# Editing a minibinder against a Rap1a immunity protein domain

The target is a Rap1a immunity protein domain-containing protein from Cohaesibacter.

Target sequence: MLYAIALLFWLFHGEPSVAFEPKGFTGEKFLGACLSDDPLQQRACNDYFSAVIQSYKMGGGVVYVQTHARIEDEKERSRAIWEALQVCHGAAFNPKEAQSDVIKHLQQNPSMQRSSADLMIIVSLMEMFPCN

Starting minibinder: SKEEEKLTKELKKLIKEIEKLIKKGGKISDKEIEKIEKKIKKLAKKVKKKDNEELAQELLTAIAFYVVLLSVKNGKKGNPLKTLKKFMKIQVQ

Predicted structure:
Amino acid sequence: MLYAIALLFWLFHGEPSVAFEPKGFTGEKFLGACLSDDPLQQRACNDYFSAVIQSYKMGGGVVYVQTHARIEDEKERSRAIWEALQVCHGAAFNPKEAQSDVIKHLQQNPSMQRSSADLMIIVSLMEMFPCN
Amino acid sequence: SKEEEKLTKELKKLIKEIEKLIKKGGKISDKEIEKIEKKIKKLAKKVKKKDNEELAQELLTAIAFYVVLLSVKNGKKGNPLKTLKKFMKIQVQ
């Protein structure tokens, strides 16, 4: 559902492409939405980033609970799941700050922009918040 | 499309394969980890060429399962960040 809401707003089927350019939602398209002054594109940026990190965390959480005792405190449980996903932010995860940091990271690493946006977001988080 | 349906089935099969490794308990061999990494790499290349949100979501789930598998089973040969960065460098080949 979260993915469907965020992606339905994007009518990307009609976009022109170079012959070998990857189809789908790339890091370049994500970054363009995030840097746009258009409120609709800003909404799409926020919703897409939120959907990606929630989906990644949910996937990790499904596996995590099969291999770990339940942690009662929600903040501690969330941090443990993120750490198992190789994202060690230390303090409580702040999605707004993480989104801003990822955008800056992408601007500093243009070669990353040709990959799928979701993979690029995850790799950026793992690079910015390493566990070792 | 029929190709997208096939990819969805392959991704769901991979997710189940990773889940089985998690449930078996004990140590995961380097060979088993390498096999999973190769499957993710192959599917990631195919999914990148598609404009399909369901495929992207299934791949992200498989990746999340893989990363947690390495975290809990301590496969020293697996390095999820390095592996995922290799997928990103594919853009330059």

All structures here are computer predictions, and every effect on binding is judged from those models rather than measured.

## Step 1: K23P/K49Q/A64E

What does K23P/K49Q/A64E do across the binder's first three helices? It is predicted to bind much more weakly, with no reliable placement on the target. Binder A64 sat against target Y56 and G59, where a charged glutamate may not fit. Proline could also disturb helix 1, so the cause stays open.

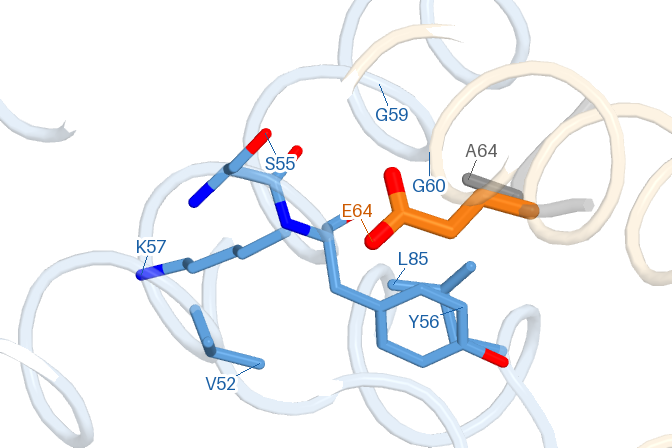
A64E near target Y56, G59 and L85, with the old side chain gray, the new one orange and target residues blue. Dashes in these pictures mark polar contacts in a single prediction; the description keeps to bonds found in a majority of the models.

## Step 2: V67A

How does V67A, in helix 3, fare? The variant is predicted to bind far more weakly, and the model cannot place it confidently. The valine rested on target L85 and Q86. Losing just two methyl groups is enough, suggesting that this hydrophobic contact anchors the helix.

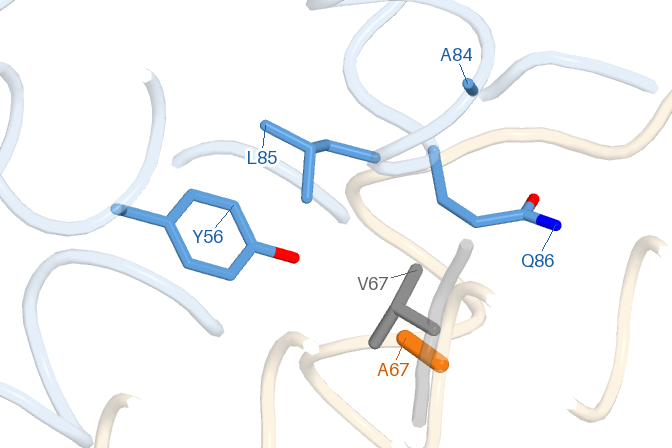
V67A beside target Y56, L85 and Q86.

## Step 3: Q57L/V67A/M88E

What about Q57L/V67A/M88E? Predicted binding is much weaker. The binder sits differently, and none of the edited residues keeps a consistent contact. Binder M88 had covered target M112, L119, M120 and V123, a greasy patch ill suited to glutamate, but V67A alone could explain the loss.

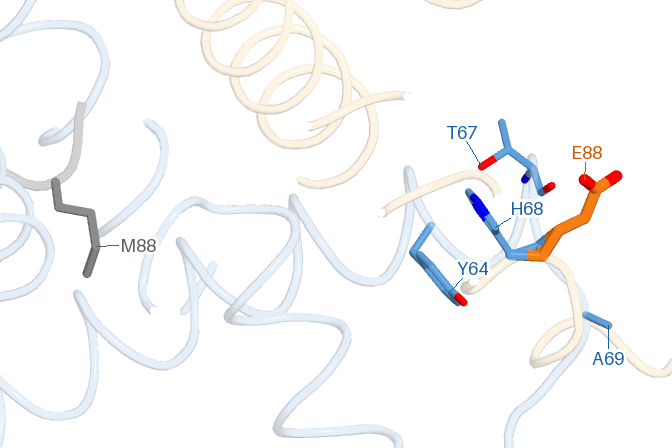
M88E with target Y64, T67 and H68.

## Step 4: A64G

What happens with A64G, midway along helix 3? It is predicted to bind more tightly and becomes the best design so far. Alanine pressed against target Y56 and G59, whereas glycine only grazes Y56 and L85.

Removing the methyl may let the helices settle together differently. Binder E19 trades its hydrogen bond to target Q66 for contact with V63, while binder I22 gains a backbone hydrogen bond to target H68 and binder K23 meets target T67.

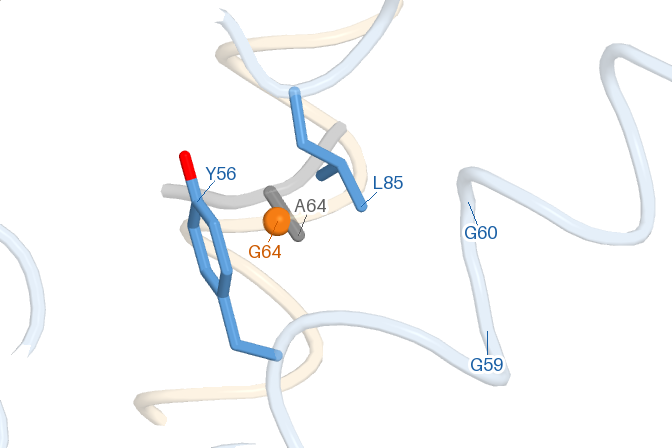
A64G beside target Y56, G59, G60 and L85.

## Step 5: D51G/K76P/Q91M

With A64G in place, what does D51G/K76P/Q91M bring? Much weaker predicted binding. Binder K76 loses its salt bridge to target E83, which proline cannot form, and the binder shifts, shedding its new helix 1 contacts. Positions 51 and 91 had little or no contact, but that does not clear them.

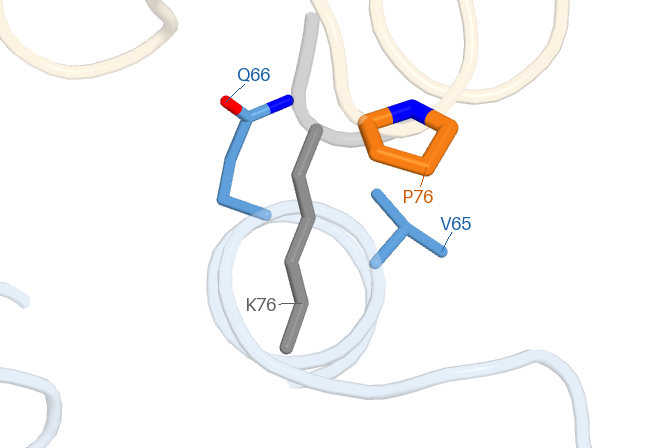
K76P near target V65 and Q66.

## Step 6: K48V/L84S/F87I

Where does K48V/L84S/F87I lead? The design is expected to bind far more weakly, and no dependable complex emerges. Binder L84 lay against target V123 and M126, which a small polar serine would cover poorly. The other two residues made only glancing contacts, though their edits may contribute.

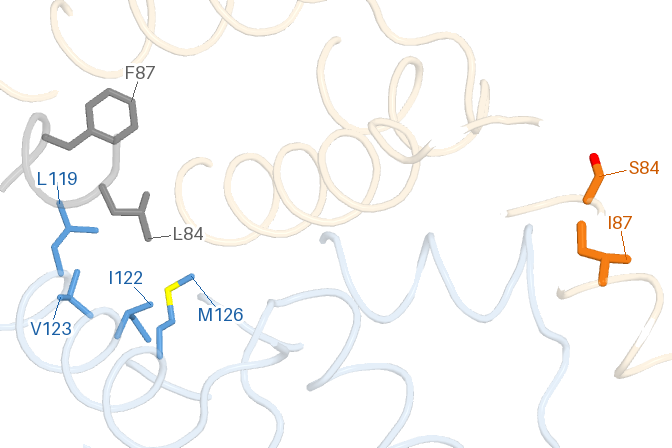
L84S and F87I near target L119, I122, V123 and M126.

## Step 7: Q91M

What does Q91M do by itself, at the end of helix 4? It is predicted to bind much more weakly. Glutamine merely brushed target S116, and methionine finds no regular partner. The binder shifts, losing contacts with target Y56, Q86 and L119, for reasons the local contacts do not explain.

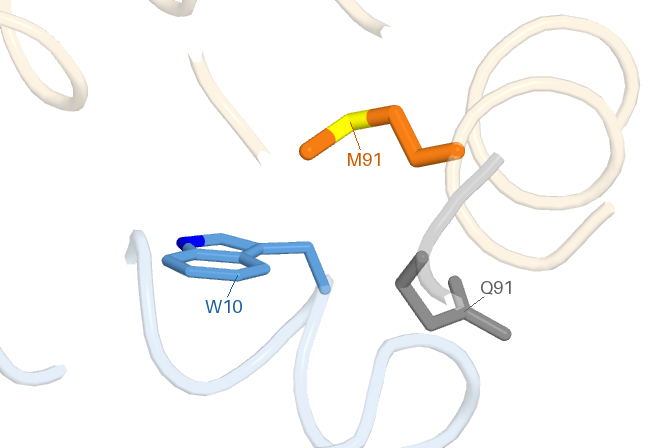
Q91M with target W10.

## Step 8: K48F/V67N/V68Y

How does K48F/V67N/V68Y compare? Modelled binding is far weaker, with no trustworthy pose. Binder V67 and V68 shared target L85, with V67 also against Y56 and V68 against G60, Y64 and A84. Asparagine may be too polar here and tyrosine too bulky, though neither is tested alone.

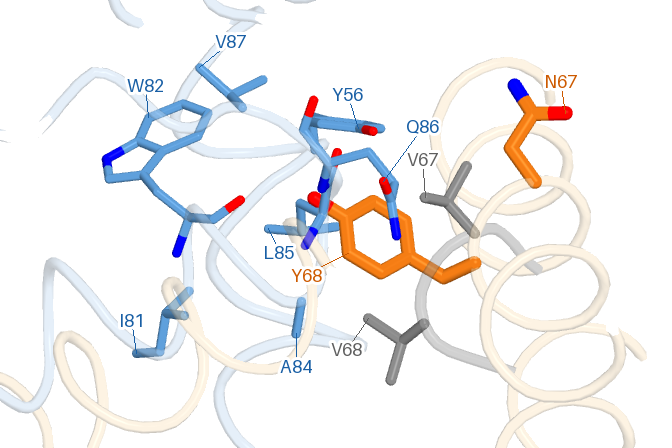
V68Y and V67N near target Y56, A84, L85 and Q86.

## Step 9: V68Q

What does the single edit V68Q change? The binder is predicted to bind much more weakly. Glutamine still meets target G60 and reaches V63, but leaves Y64, A84 and L85 as the pose shifts. A longer, polar side chain seems a poor substitute for compact valine.

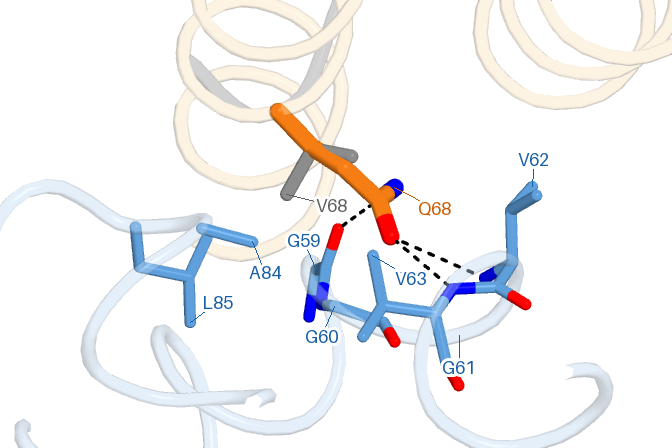
V68Q among target G60, V63, A84 and L85.

## Step 10: V68F/K76H/L81Y

And V68F/K76H/L81Y? Its predicted binding is far weaker, and its placement is uncertain. Phenylalanine keeps position 68 hydrophobic but may crowd target A84 and L85. Histidine probably weakens the pairing with target E83, and tyrosine adds bulk where binder L81 met target V123, M126 and E127. Any of these could matter.

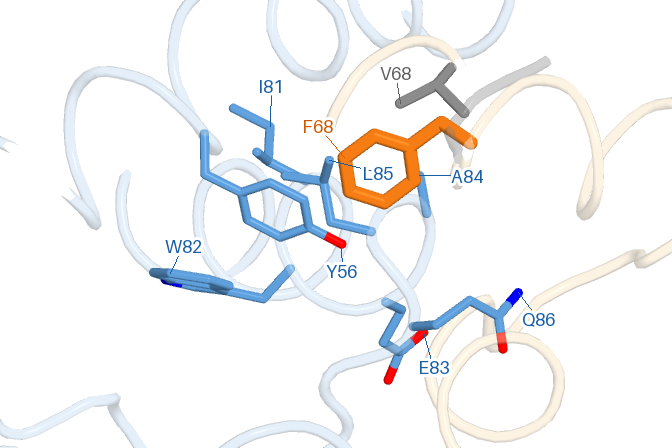
V68F near target Y56, A84 and L85.

## Step 11: K85V

What comes of K85V in helix 4? This version is computed to bind much more weakly. Lysine lay against target V123 and formed a salt bridge with E127. Valine only skims target Y56 and M126 in a shifted pose, suggesting that the charge pair helps position the helix.

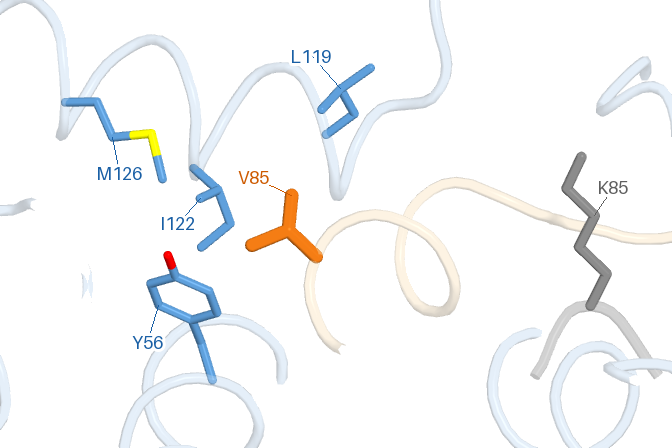
K85V with target Y56, L119, I122 and M126.

## Step 12: D51I/V67T/V68Q

What is the effect of D51I/V67T/V68Q? Binding is predicted to be far weaker, and the model finds no convincing arrangement. Both valines facing target L85 become polar. V68Q was already costly alone, so this says little about threonine at 67, or about position 51, which had no stable contact.

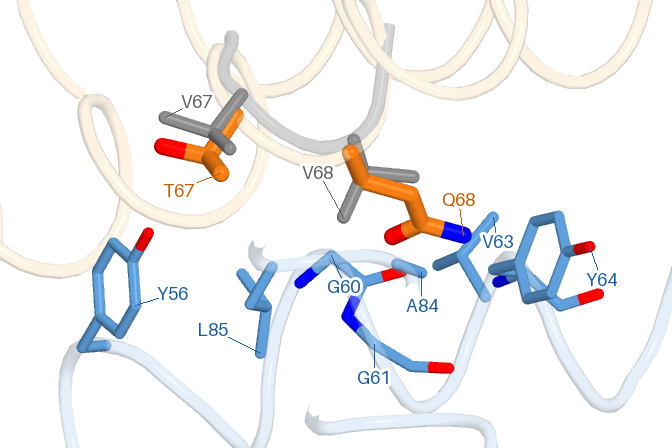
V68Q and V67T near target Y56, G60, A84 and L85.

## Step 13: L60K/I63V/L84I

How does the binder respond to L60K/I63V/L84I? It is expected to bind much more weakly, without a credible pose. Lysine brings charge to where binder L60 met target V52, S55 and Y56. The subtler edits reshape side chains that touched target L119, V123 and M126, and may share the blame.

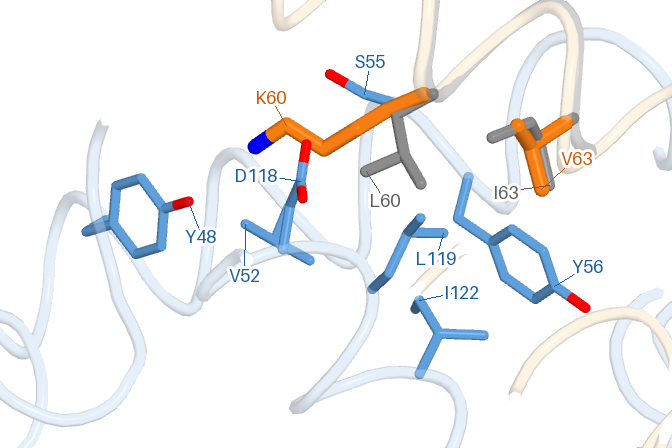
L60K and I63V near target V52, Y56, D118 and L119.

## Step 14: K48M/A56M/L81A

What follows from K48M/A56M/L81A? Predicted binding is about the same, so the edits are not kept. Binder M48 settles against target S116 and L119 and makes a backbone hydrogen bond with target K23, while binder M56 reaches target D118. Alanine at 81 keeps target M126 but gives up V123 and E127. Gains and losses may cancel.

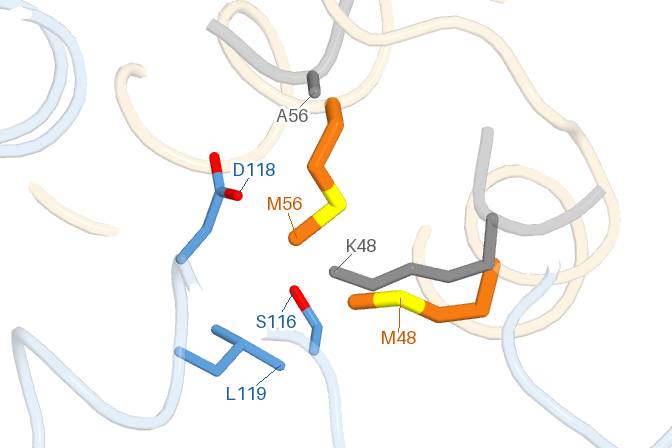
K48M and A56M beside target S116, D118 and L119.

## Step 15: Q57L/V92E/Q93P

What does Q57L/V92E/Q93P do in helix 3 and the tail? It is predicted to bind more tightly, and joins A64G in the best design so far. Glutamine at 57 only brushed target A51 and S55, whereas leucine nestles against both and V52, plausibly a better match for this largely nonpolar patch.

In the tail, binder E92 now meets target S115 and binder P93 meets target T26. No single edit can claim the gain.

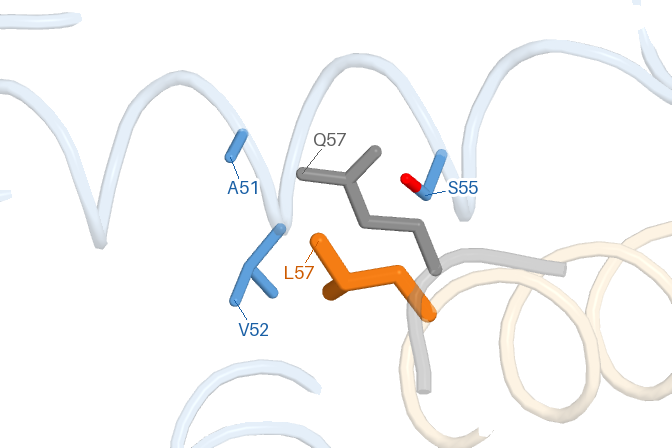
Q57L beside target A51, V52 and S55.

## Step 16: E53I/S71V/Q91M

On that background, what does E53I/S71V/Q91M add? Predicted binding hardly changes, and the edits are dropped. Binder I53 keeps target Y48 and swaps F20 for L8 and P22, while valine at 71 forfeits serine's hydrogen bonds to target A84 and Q86. Binder M91 now rests on target L119, so the earlier cost of Q91M apparently depends on context.

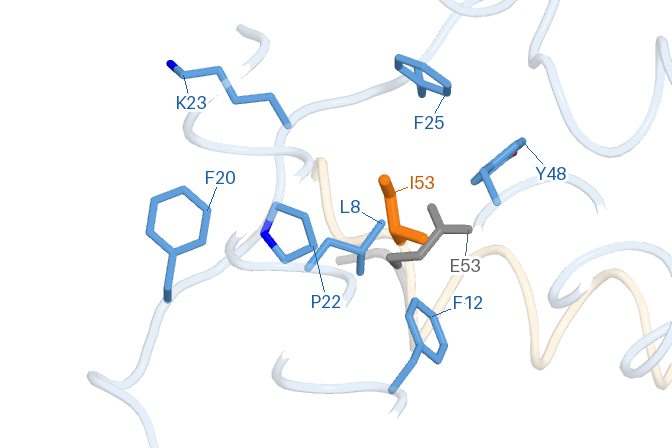
E53I among target L8, F20, P22 and Y48.

## Step 17: L60R

What happens with L60R in helix 3? The design is predicted to bind far more weakly. Arginine keeps target V52 and forms a salt bridge with D118, but leaves Y56. Nearby, binder L57 loses target V52 and binder T61 loses its hydrogen bond to target S55. The new charge pair seems not to repay the lost packing.

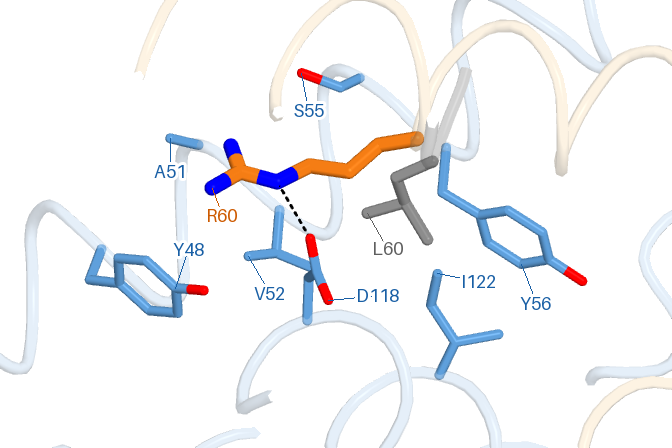
L60R among target V52, Y56 and D118.

## Step 18: I22M/F65Y/L84M

How does I22M/F65Y/L84M turn out? It is predicted to bind more weakly. Binder M22 and Y65 both reach target V63, though Y65 leaves M58, and binder M84 adds target I122. Meanwhile binder I63 loses target L119, and binder V67 loses target Q86 and M126. The changed side chains may ease helix 3 away from those partners.

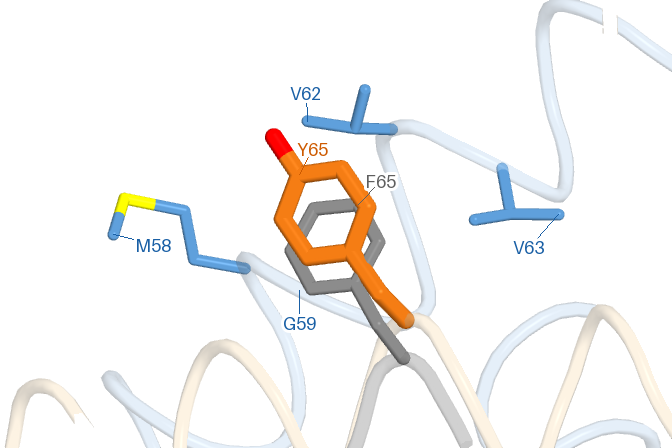
F65Y beside target M58, G59, V62 and V63.

## The final design

The best design overall carries Q57L/A64G/V92E/Q93P. It is predicted to bind more tightly than the start, with a confidently modelled interface.

Final sequence: SKEEEKLTKELKKLIKEIEKLIKKGGKISDKEIEKIEKKIKKLAKKVKKKDNEELALELLTAIGFYVVLLSVKNGKKGNPLKTLKKFMKIQEP

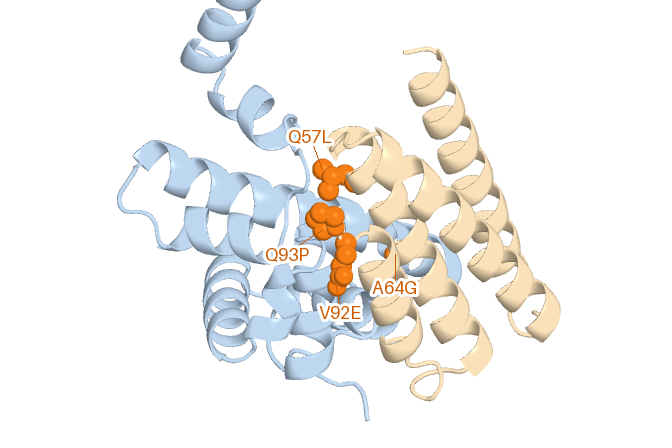
The final complex, with the target pale blue, the binder pale orange and side chains that differ from the start as orange spheres.

## What this target wants from a binder

The predictions favor a close, mostly hydrophobic fit along binder helix 3. That means leucines at 57 and 60 around target V52, glycine at 64 near target Y56, and compact valines at 67 and 68 against target L85. Single edits support positions 60, 64, 67 and 68, while L57 helped only as part of a group.

On helix 4, the favored design lays L81, L84 and M88 over target L119, M120, V123 and M126, with K85 supplying a positive charge for target E127. Binder T61 and S71 add hydrogen bonds to target S55, A84 and Q86, although S71 can be replaced in one combination without a net loss.

The models argue against shrinking V67, making V68 polar, putting a positive charge at 60 or replacing K85 with valine. Aromatics at 68 and glutamate at 64 also look unfavorable, though both appear only alongside other edits. A new contact, even a salt bridge, seems a poor trade when it disturbs the central packing.